# Side-chain swaps in a nanobody against a conjugal transfer protein

The target is a conjugal transfer protein from Enterobacter agglomerans.

Target sequence: MKLSATAVALLCLTASYAAPSYAKDPCATVMCMYGKVTGNSGGDDCKGPEKDFFDIVKKKKGKFQASKTSDARKTFLVECKGADPSSIAEIISKFGRSS

Starting nanobody, numbered sequentially: QVQLVETGGGLVQAGGSLRLSCAASGRTSDIHSVAWFRQAPGTEREFVALIAFDDLTFYADSVKGRFVISRDNDKNMAYLQMNSLKSEDTAIYYCGAATKLFLKNPFSEEAYDYWGQGTQVTVSS

Predicted structure:
């Protein structure tokens, strides 16, 4: 696409102007955690998104609450309004109750 | 050195269906994700759907439940099945391909390294 070559340079500049909002943080976590489900390491790029997931912990009187933790983690992932719900369910099934 | 070619566009009545295809050639083993974007006259190019590694999928809210993205890696093809089409779906549809396994901003054009020429979809009421 001839427009794409010139537009790629122009699109890079316009893409710099497009500051995506908060939706990308939950979506980055969905992508990185799905990679953990399927055995694909995201390396350094996924350290933050994975930490965002595992730092969601619910406790009652100091005791880890696995079901409440899982629910809270799911609530965070569903903020990614594009993501496939079955993939979110796989993430929660494997990692939602982990401490 | 990846080339993408969209096909399957055309004129369709509202409520109808179309299936878009994105054929990849060249160094296709470097491609991890394929997305569809669209652009109507006077608007910015907007995200439609993404299929990433291990068939993880994402959809824009405006098409969720109506459009289905899929791919056949053996044939280097990606597809967008568009059902229940509305006049608001009228646009040029572009396929884009990304070589990074994990995309930071998957809903942004800048995440994609290669683009096709686009195919026109026109939905008449």
């Amino acid at each position: 696409m001839k427009l794409s070559a010139t537009a790629v340079a122009l699109l890079c500049l316009t893409a710099s102007y497009a500051a995506p909002s908060y939706a990308k943080d939950p979506c980055a976590t969905v992508m990185c955690m799905y990679g953990k489900v399927t055995g694909n390491s995201g390396g350094d790029d996924c350290k933050g998104p994975e930490k965002d997931f595992f730092d969601i912990v619910k406790k009652k009187k100091g005791k880890f609450q696995a079901s409440k933790t899982s629910d809270a983690r799911k609530t965070f992932l569903v903020e990614c309004k594009g993501a496939d719900p079955s993939s979110i369910a796989e993430i929660i099934s494997k990692f939602g109750r982990s401490s | 050195q990846v080339q993408l070619v969209e096909t399957g566009g055309g004129l369709v009545q509202a409520g109808g269906s179309l299936r878009l295809s994105c054929a990849a050639s060249g160094r296709t083993s470097d491609i991890h994700s394929v997305a569809w974007f669209r652009q109507a006259p006077g608007t910015e190019r907007e995200f439609v759907a993404l299929i990433a590694f291990d068939d993880l999928t994402f959809y824009a809210d405006s098409v969720k439940g109506r459009f289905v993205i899929s791919r056949d890696n053996d044939k280097n093809m990606a597809y967008l099945q568009m059902n229940s089409l509305k006049s608001e779906d009228t646009a040029i549809y572009y396929c884009g391909a990304a070589t990074k396994l994990f995309l930071k901003n998957p809903f942004s054009e800048e995440a994609y390294d290669y683009w096709g020429q686009g195919t026109q979809v026109t939905v008449s009421s």

None of these binders has been made or assayed; their structures and binding effects are all predictions.

## Trial 1: Lys104 to arginine, Asn105 to glycine

With arginine in place of Lys104 and glycine in place of Asn105 in CDR3, predicted affinity increases. Neither old residue holds a steady contact. Now Arg104 lies against target Tyr22 and hydrogen-bonds to the Ala23 backbone, while the Gly105 backbone bonds to target Asp25. Either swap could be responsible, and both pass into the current lead.

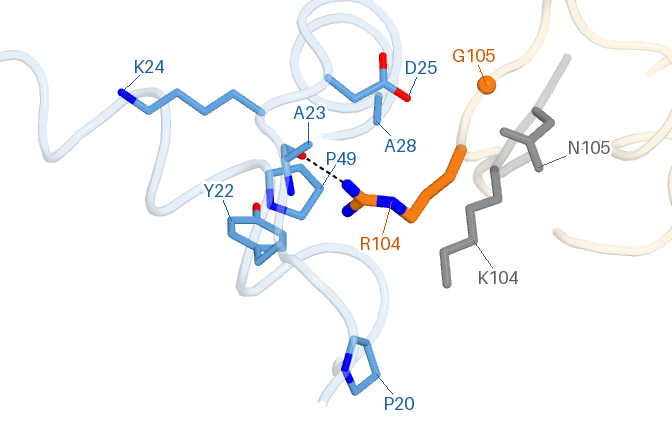
Arg104 and Gly105 near target Tyr22, Ala23 and Asp25, with old side chains gray, new ones orange and target residues blue. Only one of the repeated predictions is pictured each time, with dashes for its possible hydrogen bonds; the description keeps to bonds found in a majority of the models.

## Trial 2: Leu56 to arginine, Leu103 to asparagine

Arginine in place of Leu56 in CDR2 and asparagine in place of Leu103 in CDR3 decrease predicted affinity sharply. Both leucines touch target Met31, and Leu56 also reaches target Val30 and Tyr34. The variant cannot be placed reliably, but polar groups probably suit this greasy patch poorly.

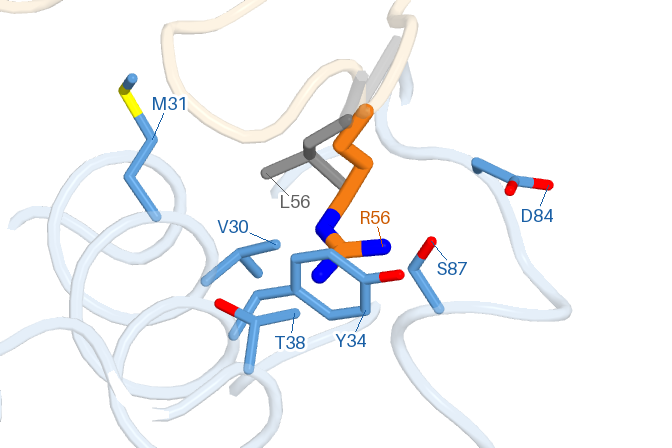
Arg56 overlaid on the earlier pose, near target Val30, Met31 and Tyr34.

## Trial 3: Ala52 to isoleucine, Leu56 to valine

CDR2 takes isoleucine in place of Ala52 and valine in place of Leu56, and predicted affinity decreases steeply. No dependable pose emerges. Isoleucine may crowd target Met31, which alanine only grazes, or valine may lack the leucine's reach.

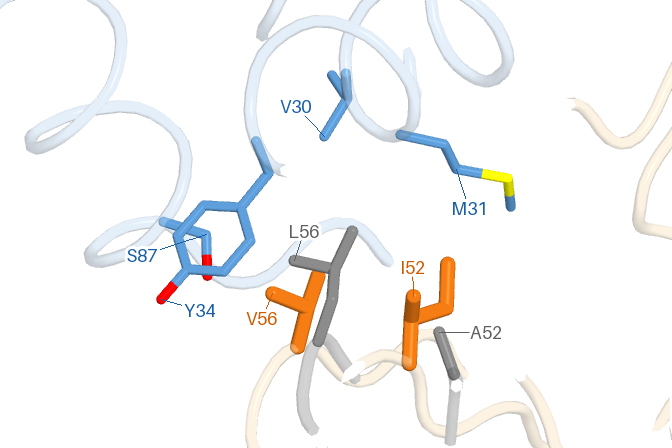
Ile52 and Val56 with target Val30, Met31 and Tyr34.

## Trial 4: Phe53 to tyrosine, Phe58 to asparagine

Tyrosine in place of Phe53 and asparagine in place of Phe58, both in CDR2, bring a large decrease in predicted affinity. In the current lead, Phe53 meets target Asn40, while Phe58 spreads across target Val30, Met31, Cys80, Gly82 and Ala83. Losing that broad ring contact seems the likelier cause, though the variant's placement is uncertain.

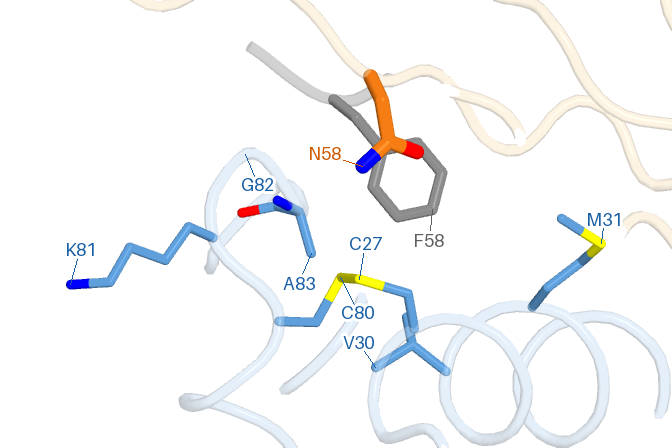
Asn58 with target Val30, Met31, Cys80 and Ala83.

## Trial 5: Leu56 to valine, Leu103 to methionine

Given valine in place of Leu56 and methionine in place of Leu103, predicted affinity decreases greatly. Valine keeps target Met31 and Tyr34 but loses Val30, and methionine finds no steady partner. The binder's Phe102 also sheds contacts. Both swaps conserve hydrophobicity, so shape appears to matter too.

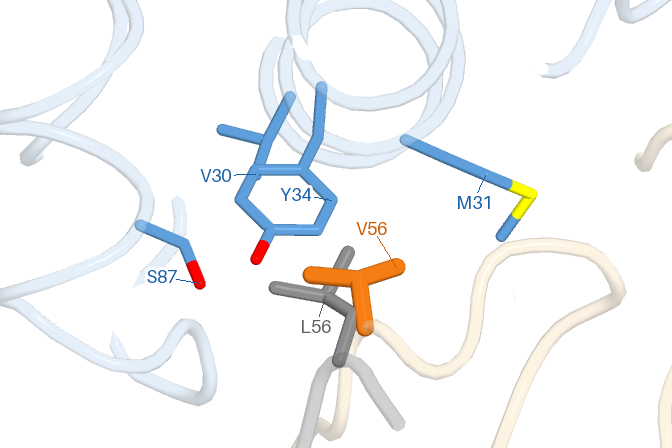
Val56 beside target Val30, Met31 and Tyr34.

## Trial 6: Asp54 to asparagine

Asparagine in place of Asp54 in CDR2 decreases predicted affinity sharply. The aspartate rests against target Tyr34 in the current lead and hydrogen-bonds to target Thr38 and Asn40 in the starting model. Asparagine is nearly the same size, which suggests the carboxylate matters, although there is no trustworthy pose to show how.

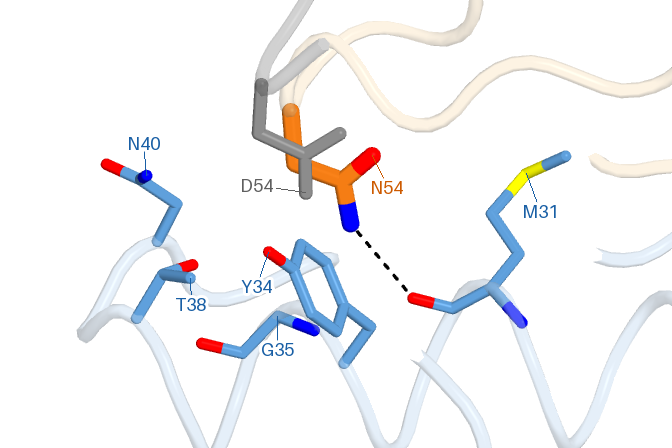
Asn54 with target Tyr34, Thr38 and Asn40.

## Trial 7: Ser33 to threonine, Lys100 to arginine

This trial puts threonine in place of Ser33 in CDR1 and arginine in place of Lys100 in CDR3. Predicted affinity decreases heavily. Before and after, these positions only brush target Met31 and Asp45, respectively, which explains little. The cost may be indirect: binder Thr57 loses its backbone bond to target Asp84, and binder Leu103 leaves target Met31.

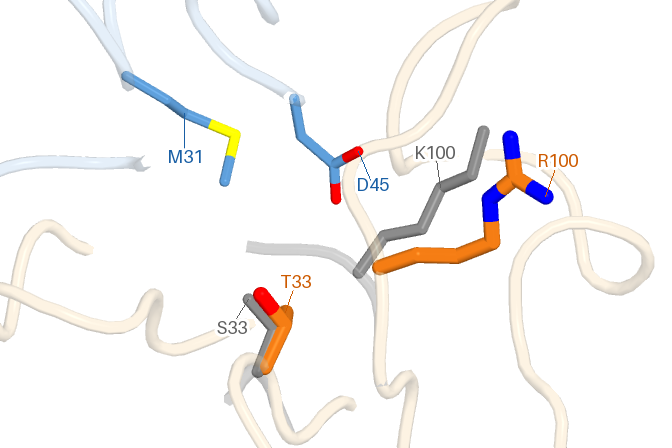
Thr33 and Arg100 near target Met31 and Asp45, with the old binder overlaid on the new pose.

## Trial 8: Asp54 to tyrosine

With tyrosine in place of Asp54, the decrease in predicted affinity is large. A bulky neutral ring replaces the small acid beside target Tyr34, and the binder finds no convincing position. As with asparagine, the missing carboxylate is a plausible cause.

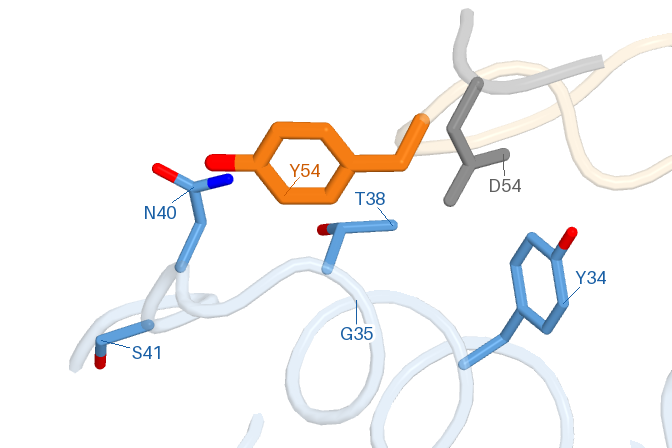
Tyr54 with target Tyr34, Thr38 and Asn40.

## Trial 9: Phe53 to proline, Phe102 to tyrosine

Proline goes in place of Phe53 and tyrosine in place of CDR3's Phe102, and predicted affinity decreases. Proline gives up the contact with target Asn40. Tyrosine retains target Met31, Cys32, Gly42 and Cys46 but loses Gly35, Asn40 and Ser41. Binder Asp54 gains hydrogen bonds to target Thr38 and Asn40, apparently too little to compensate.

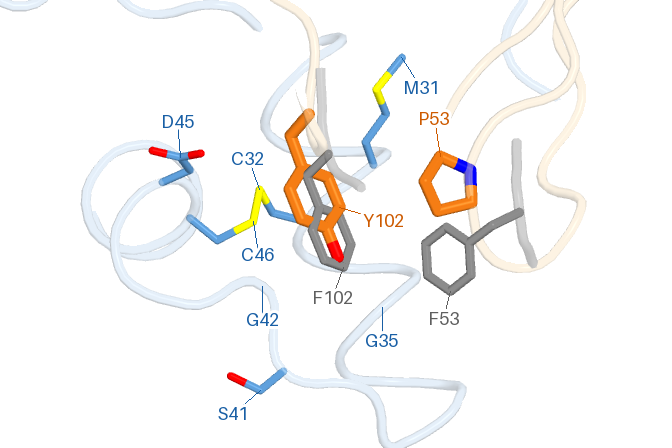
Pro53 and Tyr102 near target Met31, Cys32, Gly42 and Cys46.

## Trial 10: Phe102 and Leu103 to tryptophan

Tryptophan in place of both Phe102 and Leu103 decreases predicted affinity steeply. The original pair already sits against target Met31, so two larger rings may not fit, but the modelled complex is too uncertain to tell.

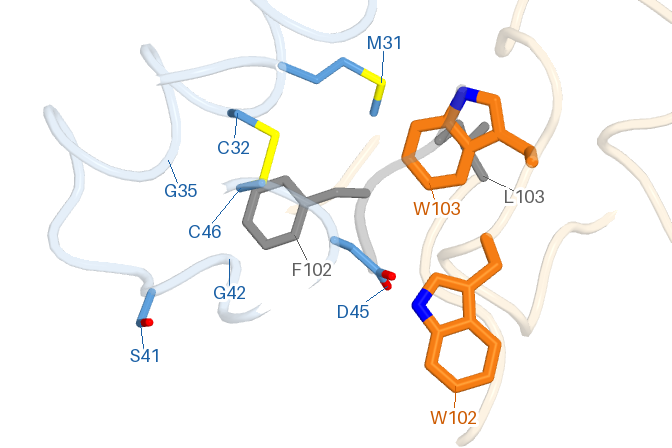
Trp102 and Trp103 overlaid on the earlier pose, near target Met31, Cys32 and Cys46.

## Trial 11: Leu103 to isoleucine

With isoleucine in place of Leu103, predicted affinity decreases greatly, and no reliable pose remains. The swap keeps size and hydrophobicity but moves the branch toward the backbone. Leucine's particular shape may be needed to meet target Met31 or to hold the loop's conformation.

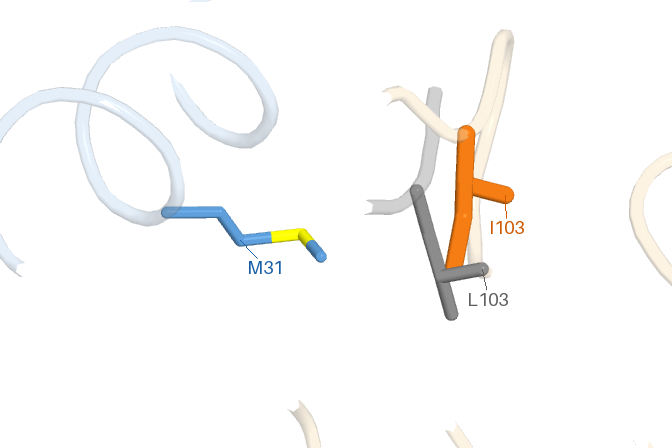
Ile103 with target Met31.

## Trial 12: Asp30 to serine, Phe102 to valine

Serine in place of Asp30 in CDR1, together with valine in place of Phe102, increases predicted affinity. Binder position 30 has no steady contact either way. Valine trades the ring's broad footprint for target Ala28, Cys32 and Asp45, while binder Ala52 and Phe53 settle onto target Met31. The smaller side chain may let CDR2 approach, though its effect is not isolated. Both swaps join the current lead.

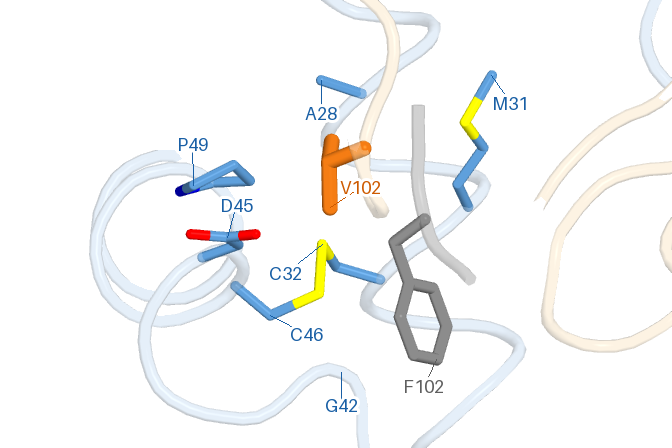
Val102 among target Ala28, Cys32 and Asp45.

## Trial 13: Phe58 to isoleucine, Arg104 to serine

Isoleucine in place of Phe58 and serine in place of Arg104 produce a large decrease in predicted affinity. Isoleucine keeps target Met31, Cys80 and Ala83 but misses Gly82, and the binder shifts, taking Ala52 and Phe53 off target Met31. Arginine and serine both merely skim target Asp25 here, so suspicion falls on the lost ring.

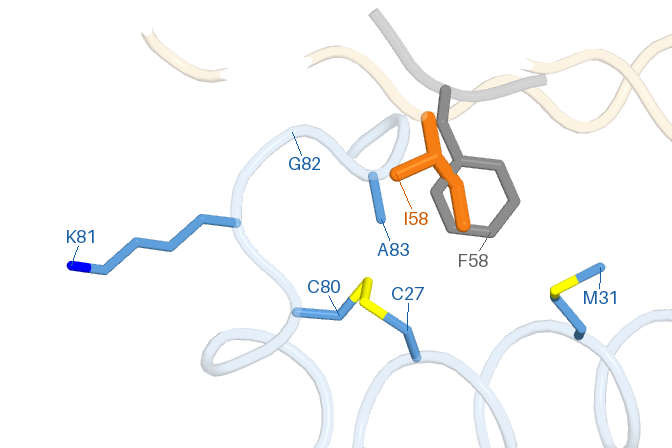
Ile58 near target Met31, Cys80, Gly82 and Ala83.

## Trial 14: Ala52 to methionine, Leu103 to tryptophan

The binder takes methionine in place of Ala52 and tryptophan in place of Leu103. Predicted affinity decreases sharply. Methionine still touches target Met31, but tryptophan leaves it for target Tyr22, Ala28, Asp45 and Pro49, bonding to the Asp45 backbone. Binder Phe53 loses target Met31 too. The added contacts seem a poor substitute for covering that residue.

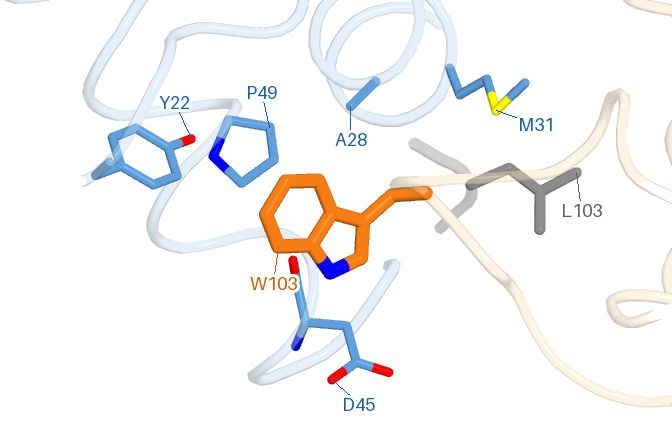
Trp103 among target Tyr22, Ala28, Asp45 and Pro49.

## Trial 15: Val102 to tyrosine

Tyrosine in place of Val102 decreases predicted affinity heavily. It keeps target Ala28 and Asp45 but exchanges Cys32 for Pro49. Since phenylalanine and tyrosine both reach target Cys32 in earlier designs, that loss is at best a partial explanation; a compact side chain may simply fit better.

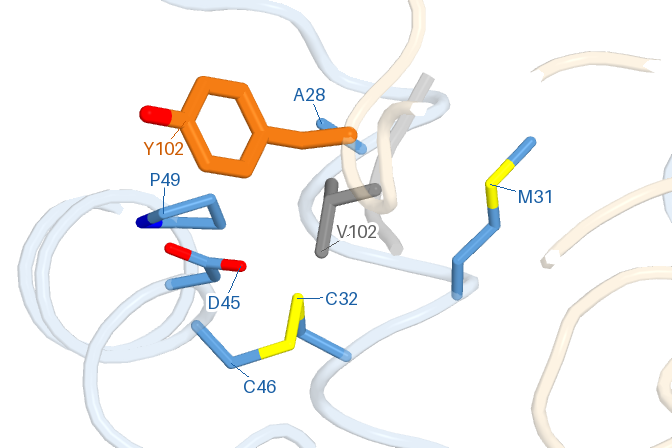
Tyr102 near target Ala28, Cys32, Asp45 and Pro49.

## Trial 16: Phe58 to histidine, Phe107 to leucine

With histidine in place of Phe58 and leucine in place of CDR3's Phe107, predicted affinity decreases steeply. Both phenylalanines lean on target Cys80, and Phe107 also covers target Cys27. The variant's pose is unresolved, but this patch probably prefers large nonpolar rings.

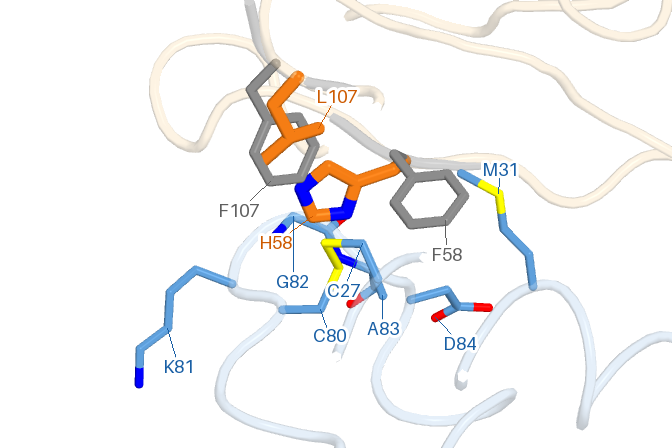
His58 and Leu107 overlaid on the earlier pose, near target Cys27, Met31 and Cys80.

## Trial 17: Phe53 to proline

Proline in place of Phe53, this time alone, increases predicted affinity and is kept. The phenyl ring touches target Met31, Asn40 and Gly42, whereas proline only grazes Met31. However, binder Asp54 trades its bond to the target's Gly35 backbone for bonds to Thr38 and Asn40, perhaps because proline clears room or stiffens the loop. The same bonds appear in trial 9, suggesting that Tyr102, or the different background, accounts for that decrease.

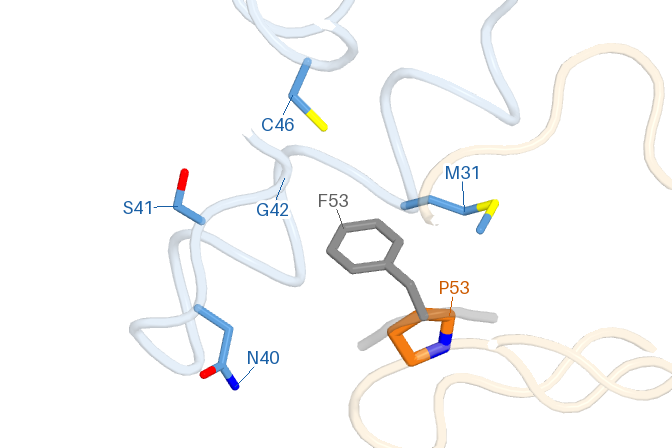
Pro53 near target Met31, Asn40 and Gly42.

## The resulting design

The best design carries Ser30, Pro53, Val102, Arg104 and Gly105, and its predicted affinity is far above that of the starting nanobody.

Final sequence: QVQLVETGGGLVQAGGSLRLSCAASGRTSSIHSVAWFRQAPGTEREFVALIAPDDLTFYADSVKGRFVISRDNDKNMAYLQMNSLKSEDTAIYYCGAATKLVLRGPFSEEAYDYWGQGTQVTVSS

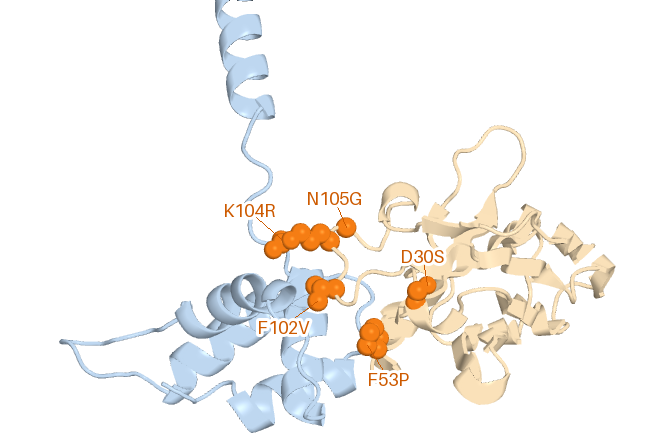
The whole final complex, with the target pale blue, the binder pale orange and side chains that differ from the start as orange spheres.

## What this target wants from a binder

The predictions favor closely fitted hydrophobic cover for the target helix around Met31, supplied by the binder's Leu56, Phe58 and Leu103. Binder Phe107 extends that cover to target Cys27 and Cys80, and a compact valine at 102 sits against target Ala28 and Cys32.

Around this core, they favor specific hydrogen bonds. Binder Asp54, with proline beside it, engages target Thr38 and Asn40. The backbones of binder Thr57 and Tyr59 pair with those of target Asp84 and Gly82, and the Gly105 backbone bonds to target Asp25, against which Arg104 rests.

The models argue against replacing Asp54, putting tyrosine at 102 or reshaping Leu103, even to isoleucine. Smaller or more polar residues at 56 and 58 and extra bulk at 52 also look unfavorable, though that evidence comes only from paired swaps.